Scientist: The target is a SET domain-containing protein-lysine N-methyltransferase from unclassified Candidatus Rokubacteria.

Its sequence is: MPFVSGSYQSPKLEFRAISPRERGVFARRAIRKGEILTVSGGLMLPYQKVRTLPWRLRRLSFHIENGFYLVPPRGRRVAMGFYVNHSCAPNAGDRDGWYALSLFALRPIRRGEEVTCDYRTVVIPGDRRYRPLLKFRCRCGARNCSGVIRA

The starting minibinder is: HLADSKLTLEELIKQFRSYAKQLEKLIKEKDAEKAMEVLVKFIEVYLTIMIKKFDLGETNEELFERLIEEFKRLSKETFAVLQEGVDRAEQ

Predicted starting complex, target first:
Amino acid sequence: MPFVSGSYQSPKLEFRAISPRERGVFARRAIRKGEILTVSGGLMLPYQKVRTLPWRLRRLSFHIENGFYLVPPRGRRVAMGFYVNHSCAPNAGDRDGWYALSLFALRPIRRGEEVTCDYRTVVIPGDRRYRPLLKFRCRCGARNCSGVIRA
Amino acid sequence: HLADSKLTLEELIKQFRSYAKQLEKLIKEKDAEKAMEVLVKFIEVYLTIMIKKFDLGETNEELFERLIEEFKRLSKETFAVLQEGVDRAEQ
């Protein structure tokens, strides 16, 4: 299966603890609208393969296009982009149809602000061949929040 | 690292266009295996361009919007061919 080996992490990003067991990606400096933030290399696998993976890999896997998913490589450090948390009112996301592979600022992001993306934007609605790989409760507080996220 | 590329932005755009032409042909031919190989290179060149745009302070937004749109179209069409290949192999 194809492997995207390239990676990128903007120097404007940093990890920060949100709680003892939760981390997030934060802006250490102001980020302009449209700036590329992360490129997360990995394996490109079809859904049928991904659904059989251990939970540790499935929960970090992102749909990219037409039933193909980006899966973090085994035995390598997991790129920062895989740790970007969900928001129903995100400040980062897609400019090129590739949410997990390449992440761009959707608007200016202030210093100290958490970088977030909408995990729902990578699900193929209505296609019975593709079931959500990830289900969790969201408490982001956005007006359009669905409460439960399936991605 | 994509940020470590020694190619100029102009050279990268030339490579982008070359891979785009190859993908257009492979999509028409429904050649999933070769399309997969070229797609990986296409993705890496595209992302290197996007990184260099911001590193160099490049402001030609019209050019980059066209590159983004072409990348979206060709990658989406390529994945459709790849999924057809997966469907055949599973039958």

Colleague: All structures here are computer models, and the effects on binding are predicted from them rather than measured.

Scientist: What does K76I/F79D, in the binder's helix 3, do?

Colleague: It is predicted to destabilize the complex severely. In the parent, Phe79 nestles among target Ile64, Glu65, Phe68 and Trp98, while Lys76 rests on target Glu65. The variant cannot be placed reliably, so its contacts are unknown. A charge probably suits that largely hydrophobic site poorly, though either substitution could contribute. Neither is kept.

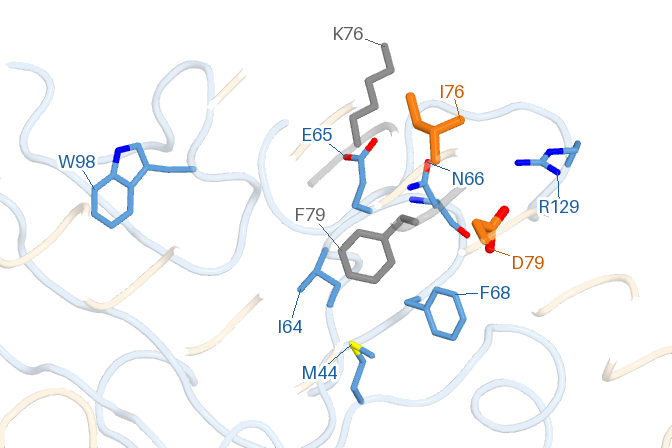
K76I/F79D, with old side chains in gray, new ones in orange, and target residues including Ile64, Glu65, Phe68 and Trp98 in blue. These views use one predicted model apiece and draw its polar contacts as dashes; the text follows the consensus of the predictions, so the two can differ.

Scientist: And I68R, in the same helix?

Colleague: That is predicted to stabilize the complex. Ile68 merely leans on target Asp96, whereas arginine forms a salt bridge with it and a hydrogen bond to the backbone of target Arg95. These polar contacts seem to outweigh the nearby positive charge of Arg95. This variant becomes the parent.

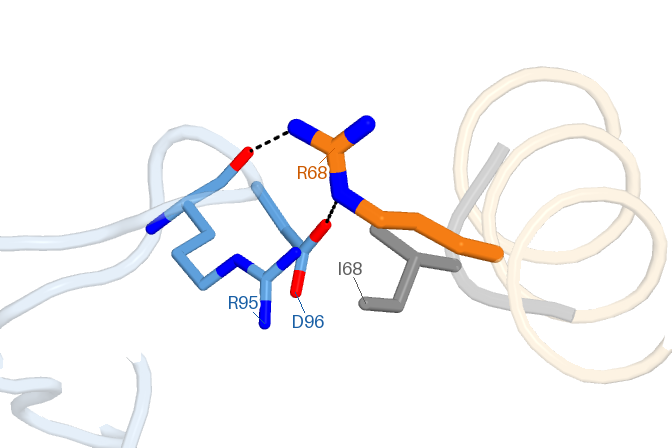
I68R beside target Arg95 and Asp96.

Scientist: What about L47F, in helix 2?

Colleague: It too is predicted to stabilize the complex. Phenylalanine keeps leucine's contacts with target Val39 and Ser102 and also reaches target Phe104. The larger ring plausibly covers this mostly nonpolar patch of strands more fully, and it carries forward.

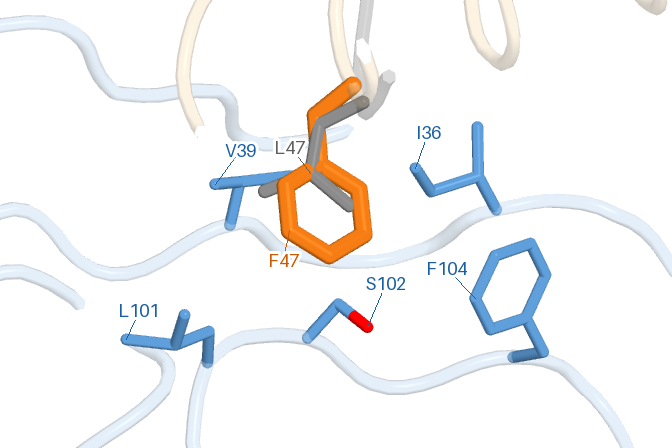
L47F with target Ile36, Val39, Leu101, Ser102 and Phe104.

Scientist: How does Q83I, in helix 3, fare?

Colleague: The prediction is that it destabilizes the complex. Gln83 only grazes target Asn66, Gly67, Phe68 and Arg129. Isoleucine sits more closely against the last two, while binder Val40 loses target Phe3. A branched hydrophobic side chain may be ill suited to these partly polar loops, and Gln83 stays.

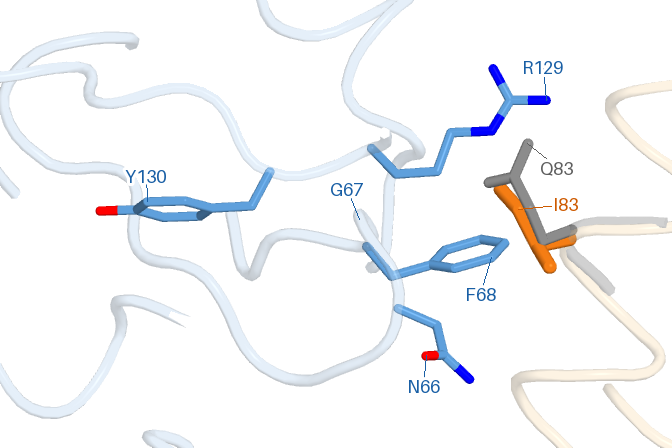
Q83I near target Asn66, Phe68 and Arg129.

Scientist: And D87W, one turn further along?

Colleague: This is also predicted to destabilize the complex, so it is dropped. Tryptophan lies against target Arg129 but cannot form aspartate's salt bridge with it. The lost charge, the added bulk or small contact shifts elsewhere in helix 3 could be responsible.

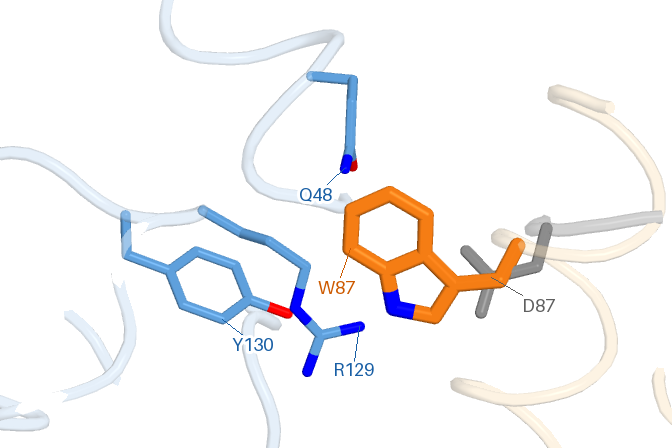
D87W with target Gln48, Arg129 and Tyr130.

Scientist: What happens with V40M/E44L, in helix 2?

Colleague: Together they are predicted to destabilize the complex. Val40 touches Pro2, Phe3 and Val4 in the target's N-terminal loop; methionine keeps only Val4 and adds target Met44. Leucine retains Glu44's contact with target Val4 but gives up its hydrogen bonds to target Ser5 and Gly6. The effects cannot be separated, and the parent stands.

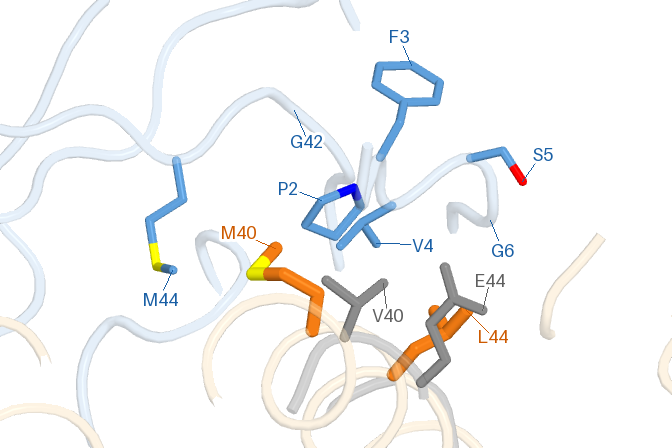
V40M/E44L alongside target Pro2 through Gly6, and Met44.

Scientist: What about V40P/F54Q, also in helix 2?

Colleague: This pair is predicted to stabilize the complex, giving a new parent. Proline touches the same target residues as valine. Phe54 lies against target Arg32 and Glu35, whereas glutamine meets target Ile36 and hydrogen-bonds to its backbone, although binder Ile51 loses its contact there. The new bond may help, but so may proline's compact ring.

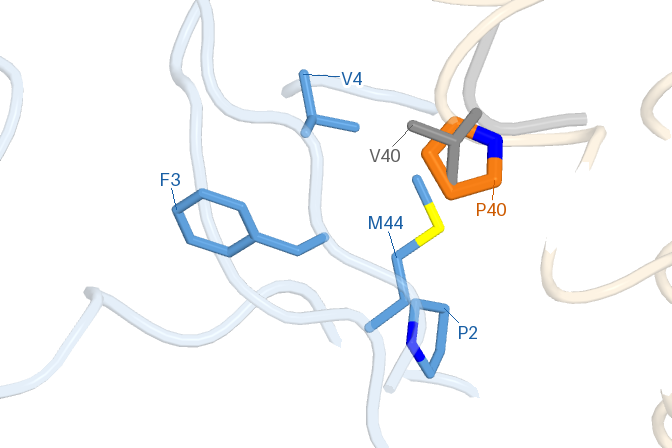
V40P facing target Pro2, Phe3, Val4 and Met44.

Scientist: And L82R, in helix 3?

Colleague: Predicted stability is about the same. Both side chains rest on target Phe68, so arginine's hydrocarbon stem can apparently stand in for leucine. The parent keeps Leu82.

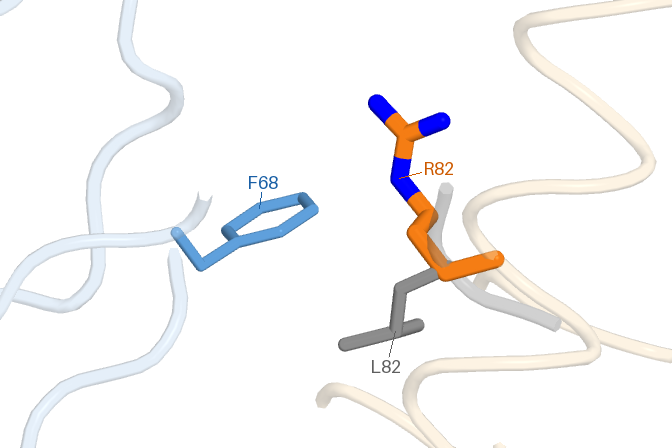
L82R next to target Phe68.

Scientist: What does L2H/L82K do?

Colleague: It is predicted to leave the complex about as stable, and is not adopted. Lys82 still reaches target Phe68. Leu2, in the binder's opening loop, touches target Gly6, Ser7, Tyr8 and Val39 and shares a backbone hydrogen bond with Ser7. Histidine only rests against Ser7. The contacts do not explain why that loss costs so little.

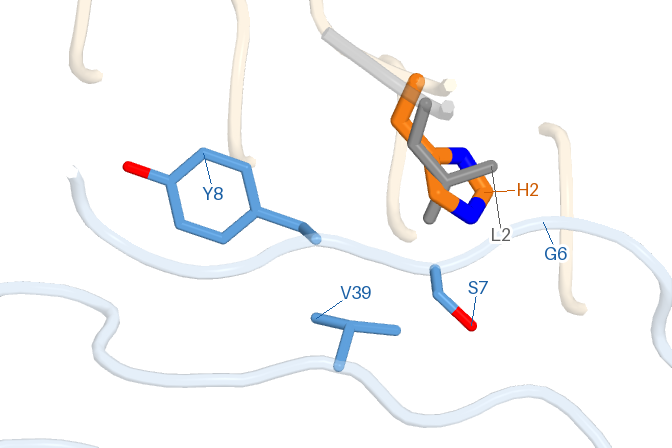
L2H with target Gly6, Ser7, Tyr8 and Val39.

Scientist: How about E44G/Q83R?

Colleague: The predicted effect is neutral, so the parent remains. Glycine has no consistent target contact, forfeiting Glu44's hydrogen bonds. Arg83 trades glutamine's hydrogen bond to target Tyr130 for a salt bridge with target Asp127 and contact with Ile124, close to the target's positive Arg129. Gain may offset loss, or Glu44's bonds may simply matter little.

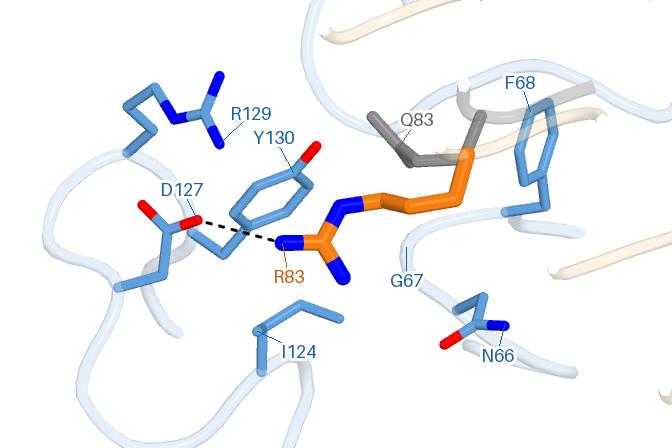
Q83R among target Asn66, Ile124, Asp127, Arg129 and Tyr130.

Scientist: And K72E, in helix 3?

Colleague: It is predicted neither to stabilize nor to destabilize the complex appreciably. Lys72 touches target Asp96; glutamate puts a like charge beside it, and binder Tyr46 loses its hydrogen bond to that aspartate. Why this is tolerated is unclear. Lys72 stays.

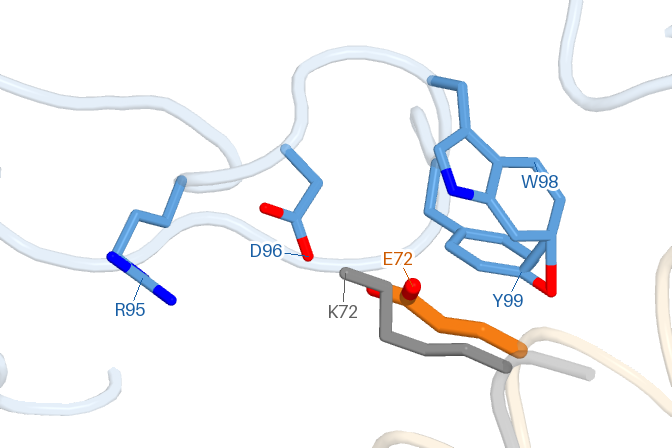
K72E near target Arg95, Asp96, Trp98 and Tyr99.

Scientist: What comes of P40L/A80K?

Colleague: Little change in stability is predicted, and neither is kept. Leu40 holds on to target Pro2 and Phe3 and exchanges Val4 for Met44. Binder position 80, in helix 3, only brushes target Asn66 with either side chain.

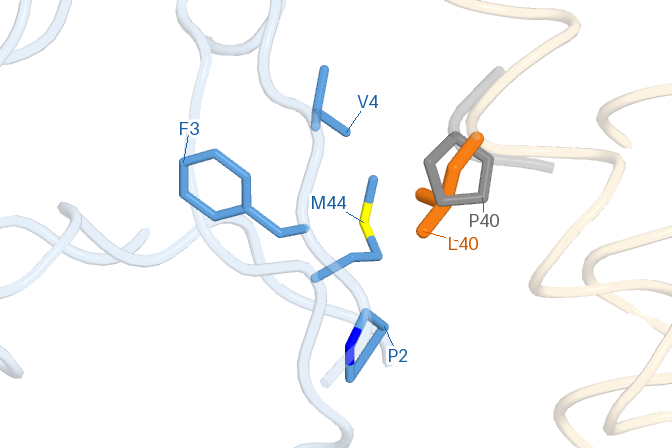
P40L with target Pro2, Phe3, Val4 and Met44.

Scientist: And P40I/K76W?

Colleague: Again the modelled complex is about as stable. Isoleucine preserves proline's contacts, and tryptophan settles against target Glu65, which Lys76 hardly reaches in this parent. The extra bulk brings no evident advantage, so the parent is retained.

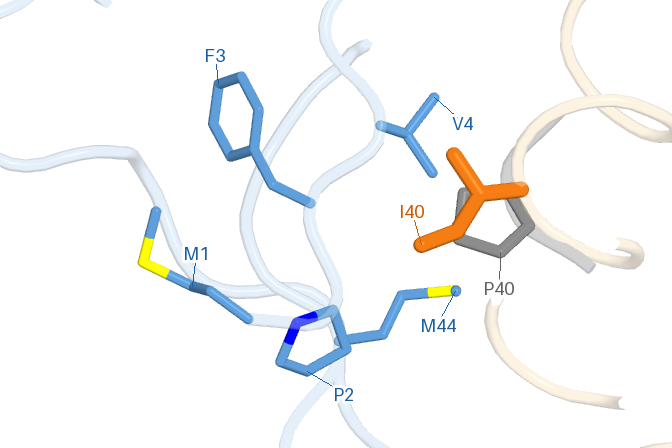
P40I beside target Met1 through Val4, and Met44.

Scientist: What about M50V/R68Y?

Colleague: That variant is predicted to stabilize the complex and becomes the parent. In helix 2, Met50 only skims the target, while valine fits against target Ile36 and Phe104. Tyr68 replaces arginine's salt bridge to target Asp96 with a hydrogen bond and lies along target Arg95 without charge repulsion. Binder Ile43 and Phe47 also gain target Leu101, though binder Tyr46 lets go of Asp96. Tighter packing and relieved repulsion are both plausible causes, but neither substitution is seen alone.

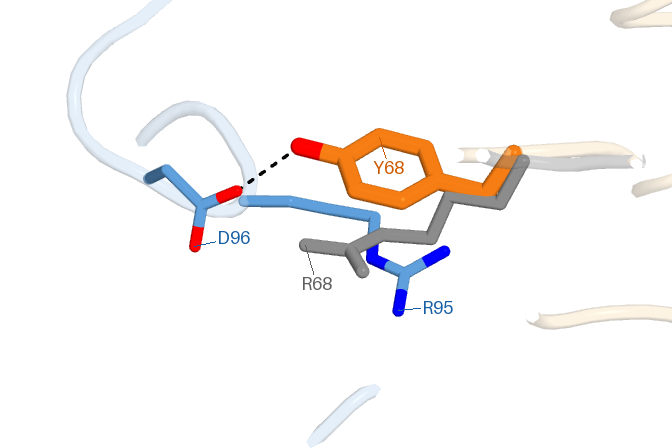
R68Y with target Arg95 and Asp96.

Scientist: How does K76T compare?

Colleague: Predicted stability hardly moves, and Lys76 stays. Threonine keeps the backbone hydrogen bond to target Asn66 but loses target Glu65 and Trp98. Binder Asp87 also loses its salt bridge to target Arg129, which suggests that this bridge alone may not explain D87W.

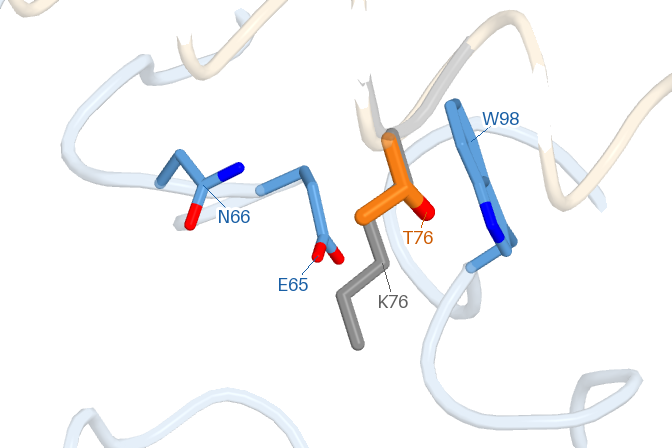
K76T near target Glu65, Asn66 and Trp98.

Scientist: And K72R?

Colleague: It is predicted to leave stability essentially unchanged. Arginine keeps lysine's salt bridge with target Asp96 and adds one with target Glu65, but no longer rests on target Trp98. As with K72E, charge here seems to count for little, and the parent stands.

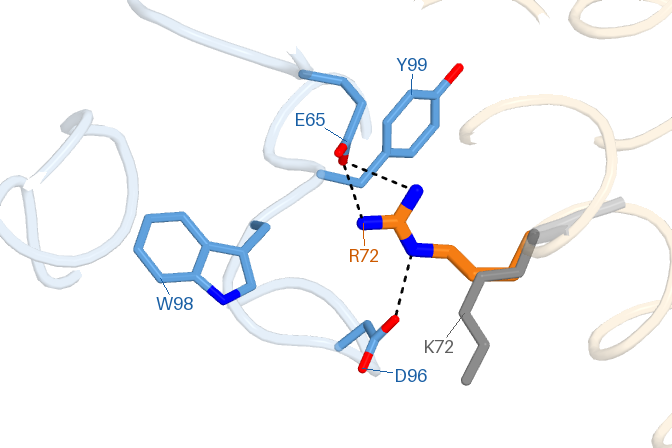
K72R with target Glu65, Asp96, Trp98 and Tyr99.

Scientist: Which design is best overall?

Colleague: The one carrying V40P/L47F/M50V/F54Q/I68Y, a combination predicted to stabilize the complex greatly relative to the start, with a confidently modelled interface.

Its sequence is: HLADSKLTLEELIKQFRSYAKQLEKLIKEKDAEKAMEVLPKFIEVYFTIVIKKQDLGETNEELFERLYEEFKRLSKETFAVLQEGVDRAEQ

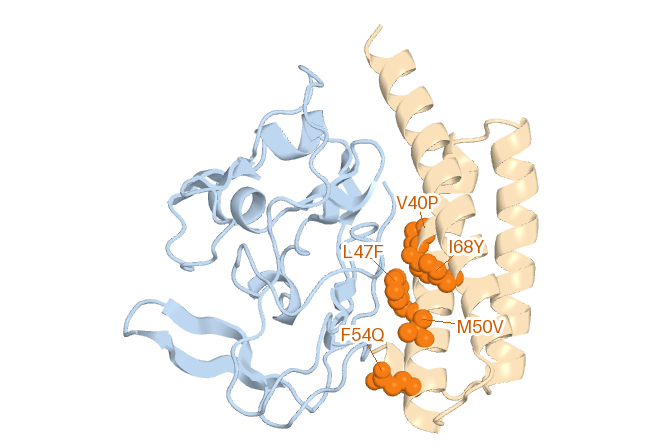
The whole final complex, with the target pale blue, the binder pale orange, and side chains that differ from the start as orange spheres.

Scientist: So what does this target want from a binder?

Colleague: The predictions favor a hydrophobic face on helices 2 and 3, bordered by polar contacts. In helix 2, that means aromatic Phe47 against the target's strands around Val39, supported by Ile43 and Val50. Position 40 takes a nonpolar residue such as proline against the target's N-terminal loop, and Gln54 offers a hydrogen bond to the backbone of target Ile36. The evidence at 40, 50 and 54 comes only from paired substitutions.

In helix 3, they favor a side chain at 68 that can bond to target Asp96, such as tyrosine or arginine, and retaining Phe79 against target Ile64 and Phe68. Binder positions 72 and 82 are tolerant, and extra salt bridges do not reliably help. The changes to avoid are isoleucine at 83, tryptophan at 87, V40M/E44L and especially K76I/F79D, which puts a charge in place of a well-packed aromatic ring.